The target is an X8 domain-containing protein from the plant order Lamiales.

Target sequence: MNKTNVSLFLVFCLFGTVYGYETKFEPNGHKQTVNWCISQANAPQDKLQAFIDYGCGVVDCSAIQLGGRCYDPNTVEGHASYVLDLVYKKQNSCNTDIGIITTVDPSYEGCDYP

The starting design is a 71-residue minibinder: DKEYEVIYIQEVPKGSPPPPILKAYKKTVKGASFEEAEKIGEEEAKKKFGVDEVEVISDEEKGQMQMIIKQ

In silico complex, binder last:
């Protein structure tokens, strides 16, 4: 192992370990897969709305409310898609009855999925 | 036969009018093997979306596969 590479690597590891600890050394699959949870295009509207109602109780939904960066398009499937991803990132859980896990970035202009 | 999840994802084209929506569909495919189901899903995607190629991302351990359609 190269001393220079080890020293630089250890500094980053210590930074992550001491300050953040959730960067490189969390085995959450971020380095193996970059995933989002998004809505199924043909999911029932009532189930999508129910998930929004549930999810907004556990995550911050300001982005999909009027004036939020992800409000447009003002559709249930678009709003549920964003909330599905918020819940996925917070709880590592994607409701596969109405959602799909994907490596395809669903972000669009003004609305970055986390 | 075994059941496999096939996901069809229509990528938003570059320069799409805002706000675009990424369209994704989930379907079950029956096949004698993962590879057979993958071929069925790939051919269905090409036919359904009128494309010559799709990107296939496979997770055999989970019995899942994604067909990514680029417009």
């Amino acid at each position: 192992m190269n001393k220079t590479n080890v020293s630089l690597f250890l500094v980053f590891c210590l930074f992550g370990t001491v300050y953040g600890y959730e960067t490189k050394f969390e085995p959450n699959g971020h380095k193996q897969t970059v995933n989002w949870c998004i809505s199924q295009a043909n999911a029932p509207q009532d189930k999508l709305q129910a998930f929004i109602d549930y999810g907004c109780g556990v995550v911050d939904c300001s982005a999909i409310q009027l004036g939020g960066r992800c409000y447009d398009p003002n559709t249930v499937e678009g709003h549920a898609s964003y909330v599905l991803d918020l819940v996925y990132k917070k709880q590592n859980s994607c409701n596969t009855d109405i959602g799909i896990i994907t490596t395809v970035d669903p972000s669009y202009e003004g609305c970055d999925y986390p | 036969d075994k059941e496999y999840e096939v996901i069809y994802i229509q990528e938003v084209p570059k320069g799409s009018p805002p706000p675009p929506i990424l369209k994704a569909y989930k379907k079950t495919v029956k096949g004698a093997s993962f590879e057979e189901a993958e071929k069925i899903g790939e051919e269905e995607a090409k036919k359904k979306f009128g494309v010559d190629e799709v990107e296939v991302i496979s997770d055999e351990e989970k019995g899942q596969m994604q067909m990514i359609i680029k417009q």

The site takes in target strand residues Ile38, Ser39 and Ile100 to Thr102, loop residues including Gln40, Ala41, Thr96, Thr103 to Pro106 and Tyr108, and Glu77 on a helix. Each round makes one or more mutations in the running best binder. All structures and binding outcomes here are computed, not measured.

Round 1 puts phenylalanine in place of Tyr25, methionine in place of Lys26 and proline in place of Ile57, and is predicted to be strongly affinity-reducing. Beforehand, on binder strand 2, Tyr25 rests on target Ala41, while Lys26 lies against target Gln40 and hydrogen-bonds to the Thr96 backbone. Ile57, on strand 3, grazes target Thr103. The variant cannot be placed reliably, so its contacts are unknown. Losing lysine's hydrogen bond or disturbing a strand with proline could each contribute.

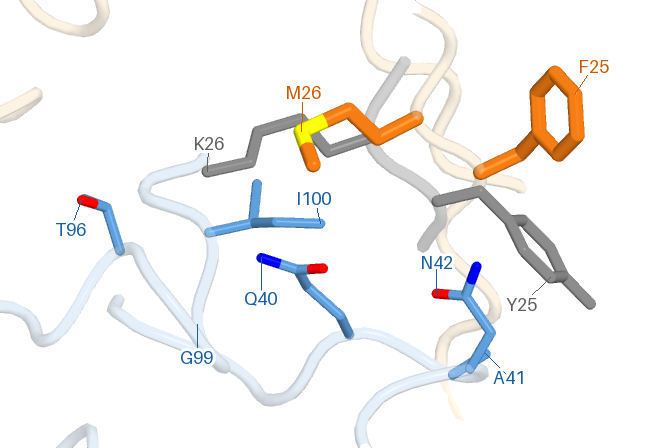
Methionine in place of Lys26 and phenylalanine in place of Tyr25, overlaid on the earlier pose near target Gln40, Ala41 and Thr96, with old side chains gray, new ones orange and target residues blue. Each close-up shows one of several predicted models, with close polar atoms joined by dashes; the description keeps to bonds found in a majority of the models.

With glutamate in place of Gln66 in round 2, predicted binding goes up. On binder strand 4, glutamine touches target Thr102 and hydrogen-bonds to it and to the Ile101 backbone. Glutamate gives up Ile101 but packs against and bonds to both Thr102 and Thr103, including the latter's backbone. Its carboxylate plausibly suits these hydroxyl and amide donors. Binder Ile21 also gains contact with target Glu77, and the mutation is carried forward.

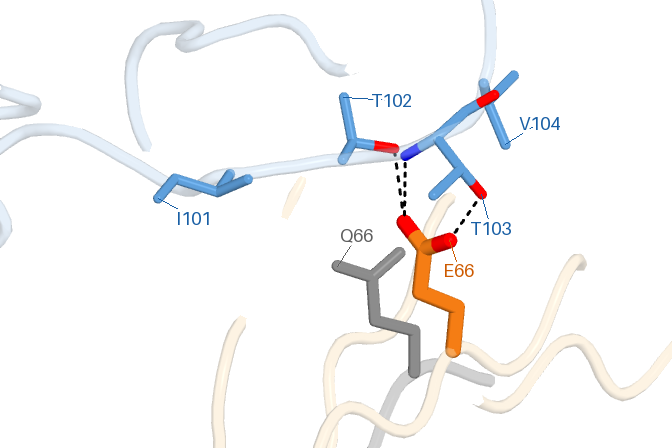
Glutamate in place of Gln66, beside target Ile101 to Val104.

Given leucine in place of Glu66, the round 3 variant is expected to fall far short of the running best. Leucine's side chain cannot hydrogen-bond and only brushes target Thr102, Thr103 and Val104, suggesting that hydrophobic bulk is no substitute here. Binder Leu22 also loses target Ile38.

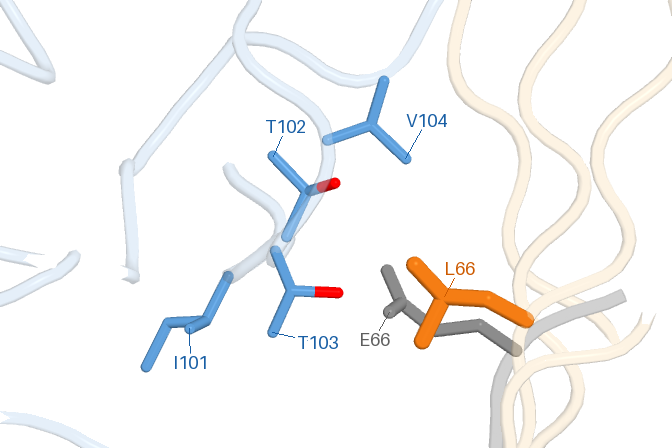
Leucine in place of Glu66, beside target Thr102 and Thr103.

As far as predicted binding goes, round 4's glycine in place of Glu66 is highly detrimental. Without a side chain, the position keeps no lasting contact with either target threonine. Glycine may also loosen the strand.

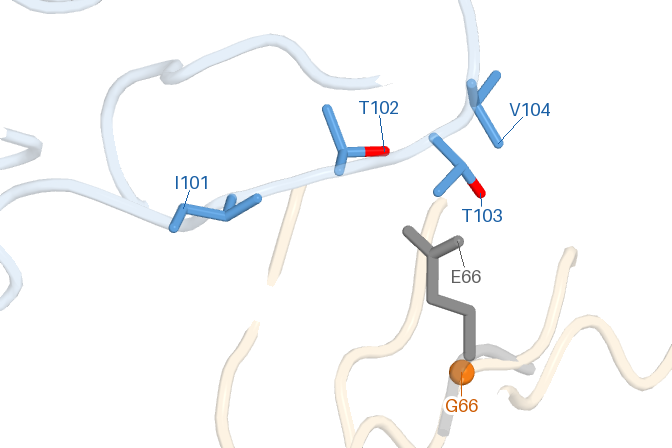
Glycine in place of Glu66, beside target Thr102 and Thr103.

For round 5, with valine in place of Ile9 and threonine in place of Lys62, modelled affinity stays about level. On binder strand 1, the shorter valine still reaches target Val104, and neither residue at loop position 62 engages the target steadily. Neither mutation is kept.

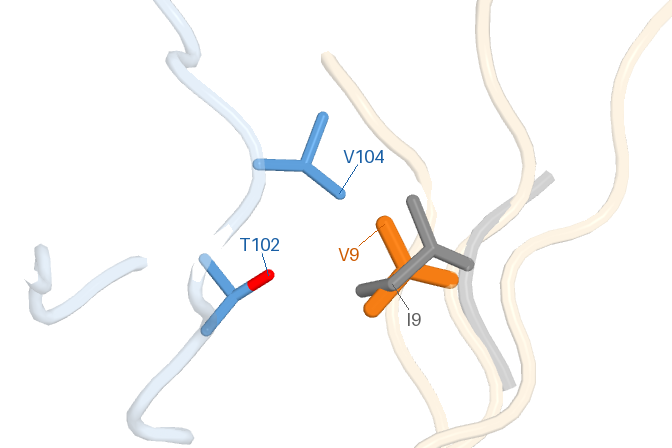
Valine in place of Ile9, near target Thr102 and Val104.

Round 6 tries methionine in place of Leu22, and computed binding holds roughly steady. From strand 2, leucine covers target Ile38, Val104 and Pro106. Methionine exchanges Ile38 for Asp105, apparently an even trade, and leucine stays.

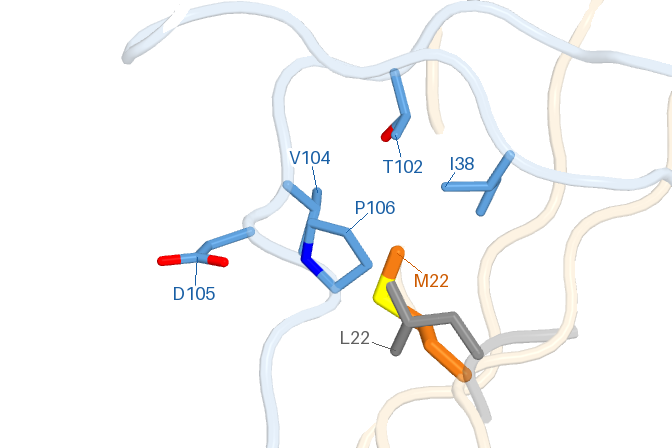
Methionine in place of Leu22, near target Ile38 and Val104 to Pro106.

Round 7 combines valine in place of Ile7 with phenylalanine in place of Tyr8, and is predicted to be affinity-enhancing. Both sit on strand 1. Valine meets target Ile100 just as isoleucine does, and position 8 has no stable target contact before or after. The contacts do not explain the gain, and both mutations are carried forward with shared credit.

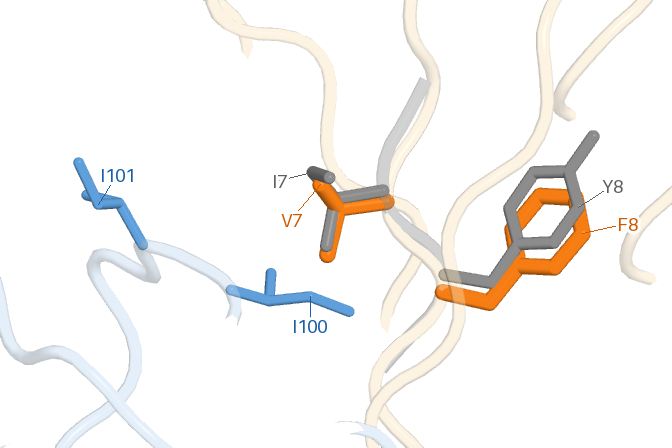
Valine in place of Ile7 and phenylalanine in place of Tyr8, near target Ile100 and Ile101.

With arginine in place of Glu66 in round 8, predicted binding goes down sharply. The bonds to target Thr102 and Thr103 give way to a hydrogen bond with the Ile101 backbone. Arginine is long and donates hydrogen bonds, probably a poor match where glutamate accepts them.

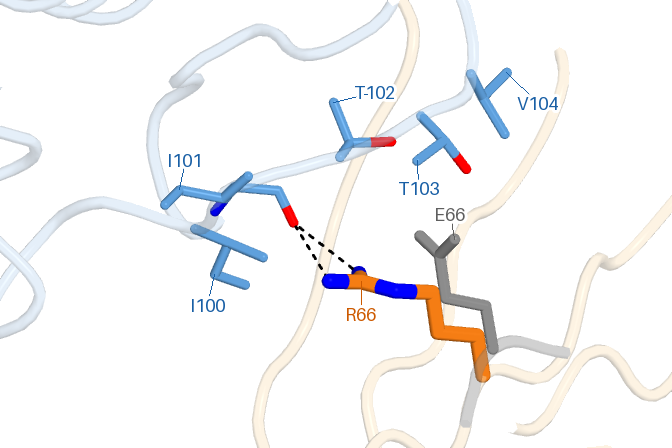
Arginine in place of Glu66, beside target Ile100 to Val104.

Given threonine in place of Pro19, isoleucine in place of Pro20 and asparagine in place of Gly50, the round 9 variant is expected to surpass the running best. On strand 2, position 19 keeps target Tyr108 but loses Asp72, and position 20 still only skims Tyr108. Loop position 50 remains without a steady contact, while binder Lys23 loses its salt bridge to target Glu77. These contacts leave the gain unexplained, though removing prolines might help the strand. All three mutations are kept.

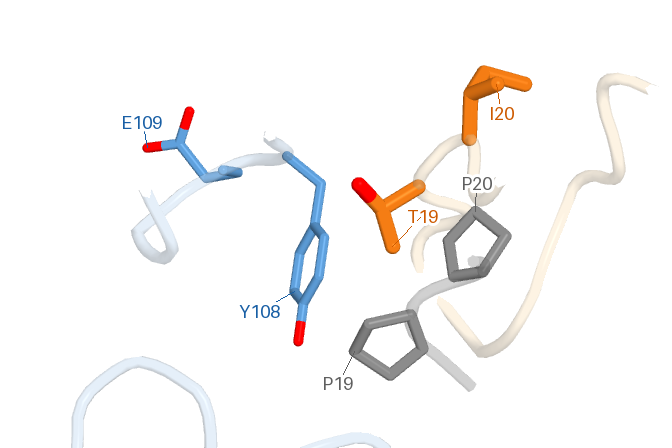
Threonine in place of Pro19 and isoleucine in place of Pro20, near target Tyr108 and Glu109, with the old binder overlaid on the new pose.

In round 10, threonine in place of Ile9, valine in place of Ile20 and glutamine in place of Lys26 are together detrimental to predicted binding. Thr9 keeps target Val104 and adds a hydrogen bond to Thr102, while Val20 loses the faint touch on target Tyr108. Gln26 retains lysine's contact with target Ile100 but loses Gln40 and the Thr96 backbone bond. At target Thr103, binder Ile57 gains packing and binder Gln64 loses a hydrogen bond. The losses seem to outweigh the gains, but no single mutation can be blamed.

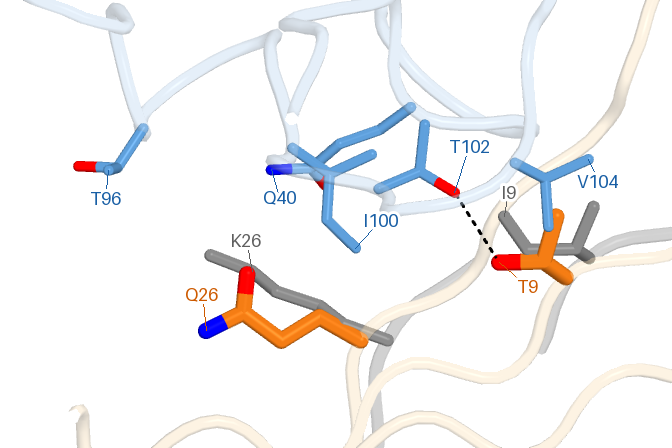
Glutamine in place of Lys26 and threonine in place of Ile9, near target Gln40, Thr96, Thr102 and Val104.

For round 11, with tryptophan in place of Val7 and valine in place of Ala24, modelled affinity falls steeply. In the running best, both positions press on target Ile100, and Ala24 also touches target Ile38 and pairs backbone to backbone with Ala41. No dependable pose emerges for the variant. Both replacements are larger, so crowding is a reasonable guess.

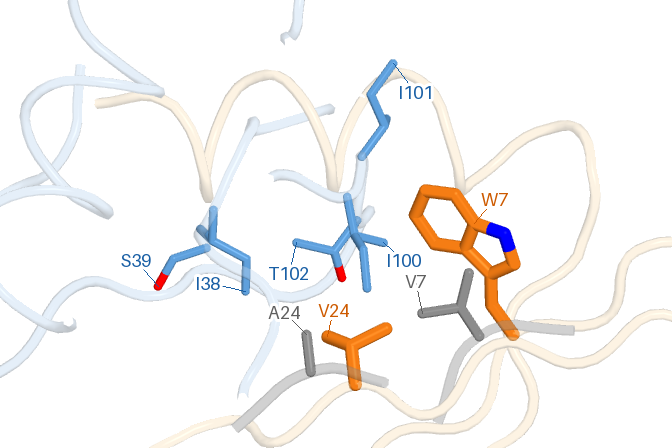
Valine in place of Ala24 and tryptophan in place of Val7, overlaid on the earlier pose near target Ile38 and Ile100.

Round 12 tries glutamine in place of Glu66, and computed binding drops. Glutamine preserves the hydrogen bonds to target Thr102 and Thr103, but packing on Thr102 disappears, as does binder Gln64's bond to Thr103. This agrees with round 2 and suggests that a carboxylate fits better than a neutral amide of similar shape.

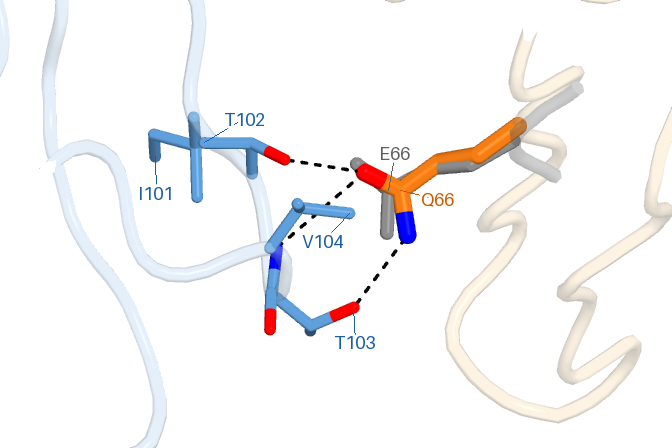
Glutamine in place of Glu66, beside target Thr102 and Thr103.

Round 13, with isoleucine in place of Leu22 and valine in place of Ile68, is predicted to be about affinity-neutral. Ile22 keeps target Ile38, Val104 and Pro106. On strand 4, position 68 goes from packing against target Val104 to scarcely reaching it, which appears tolerable. The running best is unchanged.

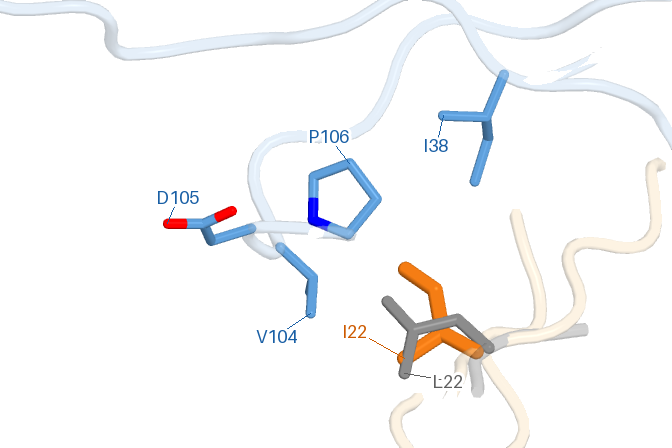
Isoleucine in place of Leu22, near target Ile38, Val104 and Pro106.

With valine in place of Leu22, phenylalanine in place of Lys23 and isoleucine in place of Tyr25 in round 14, predicted binding goes far down. Val22 holds target Pro106 but loses Ile38 and Val104, perhaps for lack of reach. Phe23 settles against target Ala41 and Glu77, which lysine only grazes, while Ile25 nearly loses Ala41. Binder Gln64's bond to target Thr103 also goes. The three effects cannot be separated.

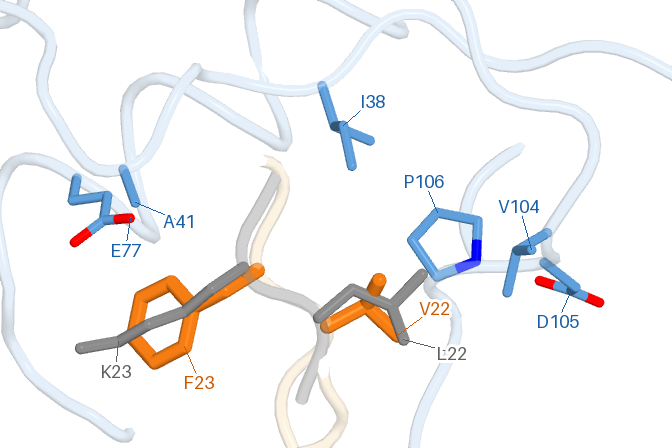
Valine in place of Leu22 and phenylalanine in place of Lys23, near target Ile38, Ala41, Glu77 and Pro106.

Given serine in place of Ala24 and histidine in place of Tyr25, the round 15 variant is expected to bind far less well than the running best. Both positions keep their contacts, and serine adds a hydrogen bond to the target's Ser39 backbone, though binder Gln64 loses its bond to target Thr103. The contacts hardly account for so large a drop. Burying a hydroxyl beside target Ile38 and Ile100 may be costly, or histidine may replace tyrosine poorly.

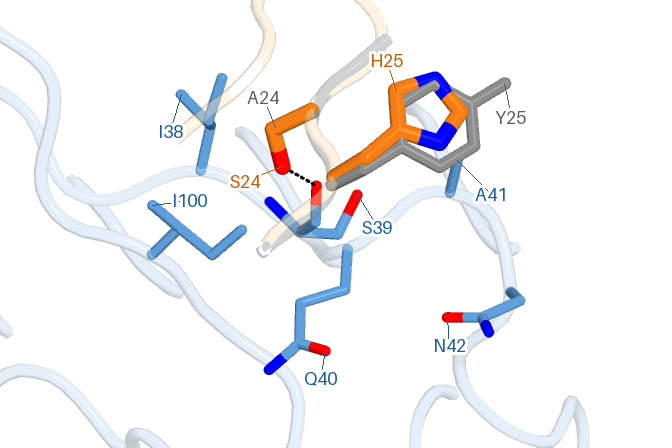
Serine in place of Ala24 and histidine in place of Tyr25, near target Ile38, Ser39, Ala41 and Ile100.

As far as predicted binding goes, round 16's leucine in place of Ile40 is essentially neutral. Neither residue, on the binder's first helix, makes sustained contact with the target, and isoleucine stays.

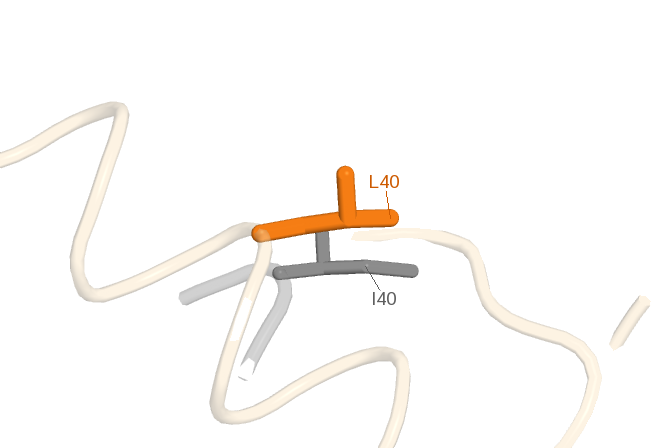
Leucine in place of Ile40, with no target residue close enough to draw.

For round 17, with alanine in place of Ile9 and glutamate in place of Gln64, modelled affinity falls. Where isoleucine packs against target Val104, alanine only brushes it and Thr102. On strand 4, Glu64 loses glutamine's hydrogen bond to target Thr103 and merely skims that residue and Asn35. Either loss could be responsible.

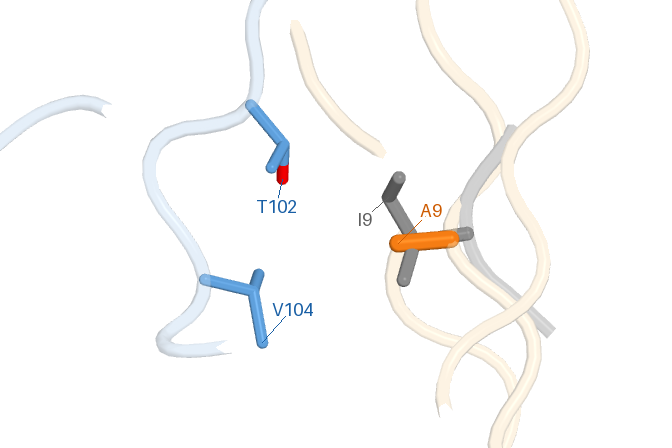
Alanine in place of Ile9, near target Thr102 and Val104.

The overall best is the round 9 design, predicted to bind far better than the start, with a confidently modelled interface. It carries Val7, Phe8, Thr19, Ile20, Asn50 and Glu66.

Final sequence: DKEYEVVFIQEVPKGSPPTIILKAYKKTVKGASFEEAEKIGEEEAKKKFNVDEVEVISDEEKGQMEMIIKQ

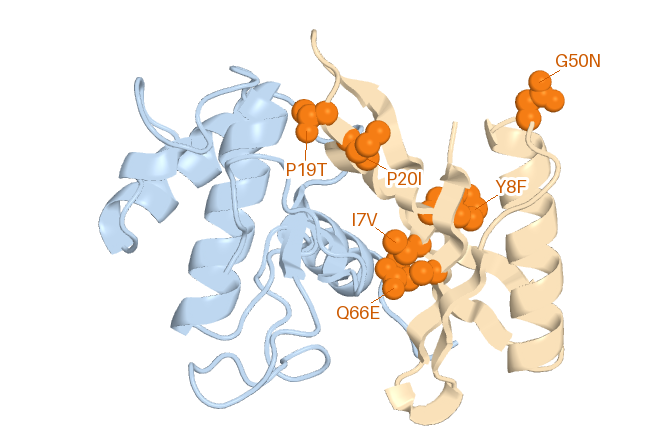
The final complex, with the target pale blue, the binder pale orange and side chains that differ from the start as orange spheres.

Most clearly, the predictions favor glutamate at binder position 66, hydrogen-bonded to target Thr102 and Thr103. Glutamine does worse there, and leucine, glycine and arginine far worse. On weaker evidence from combined mutations, they favor keeping binder Gln64 for target Thr103 and binder Lys26 for target Gln40 and Thr96.

They also favor aliphatic side chains at binder positions 7, 9, 22 and 68, covering target Ile38, Ile100, Val104 and Pro106. Valine is tolerated at 7, 9 and 68, and leucine, isoleucine or methionine serves at 22. The binder's small Ala24 and aromatic Tyr25 are best retained against target Ala41, while its Thr19 and Ile21 cover target Tyr108. The combinations to avoid are those that enlarge binder positions 7 and 24, put serine at 24 with histidine at 25, introduce proline at 57, or shorten 9 to alanine or 22 to valine.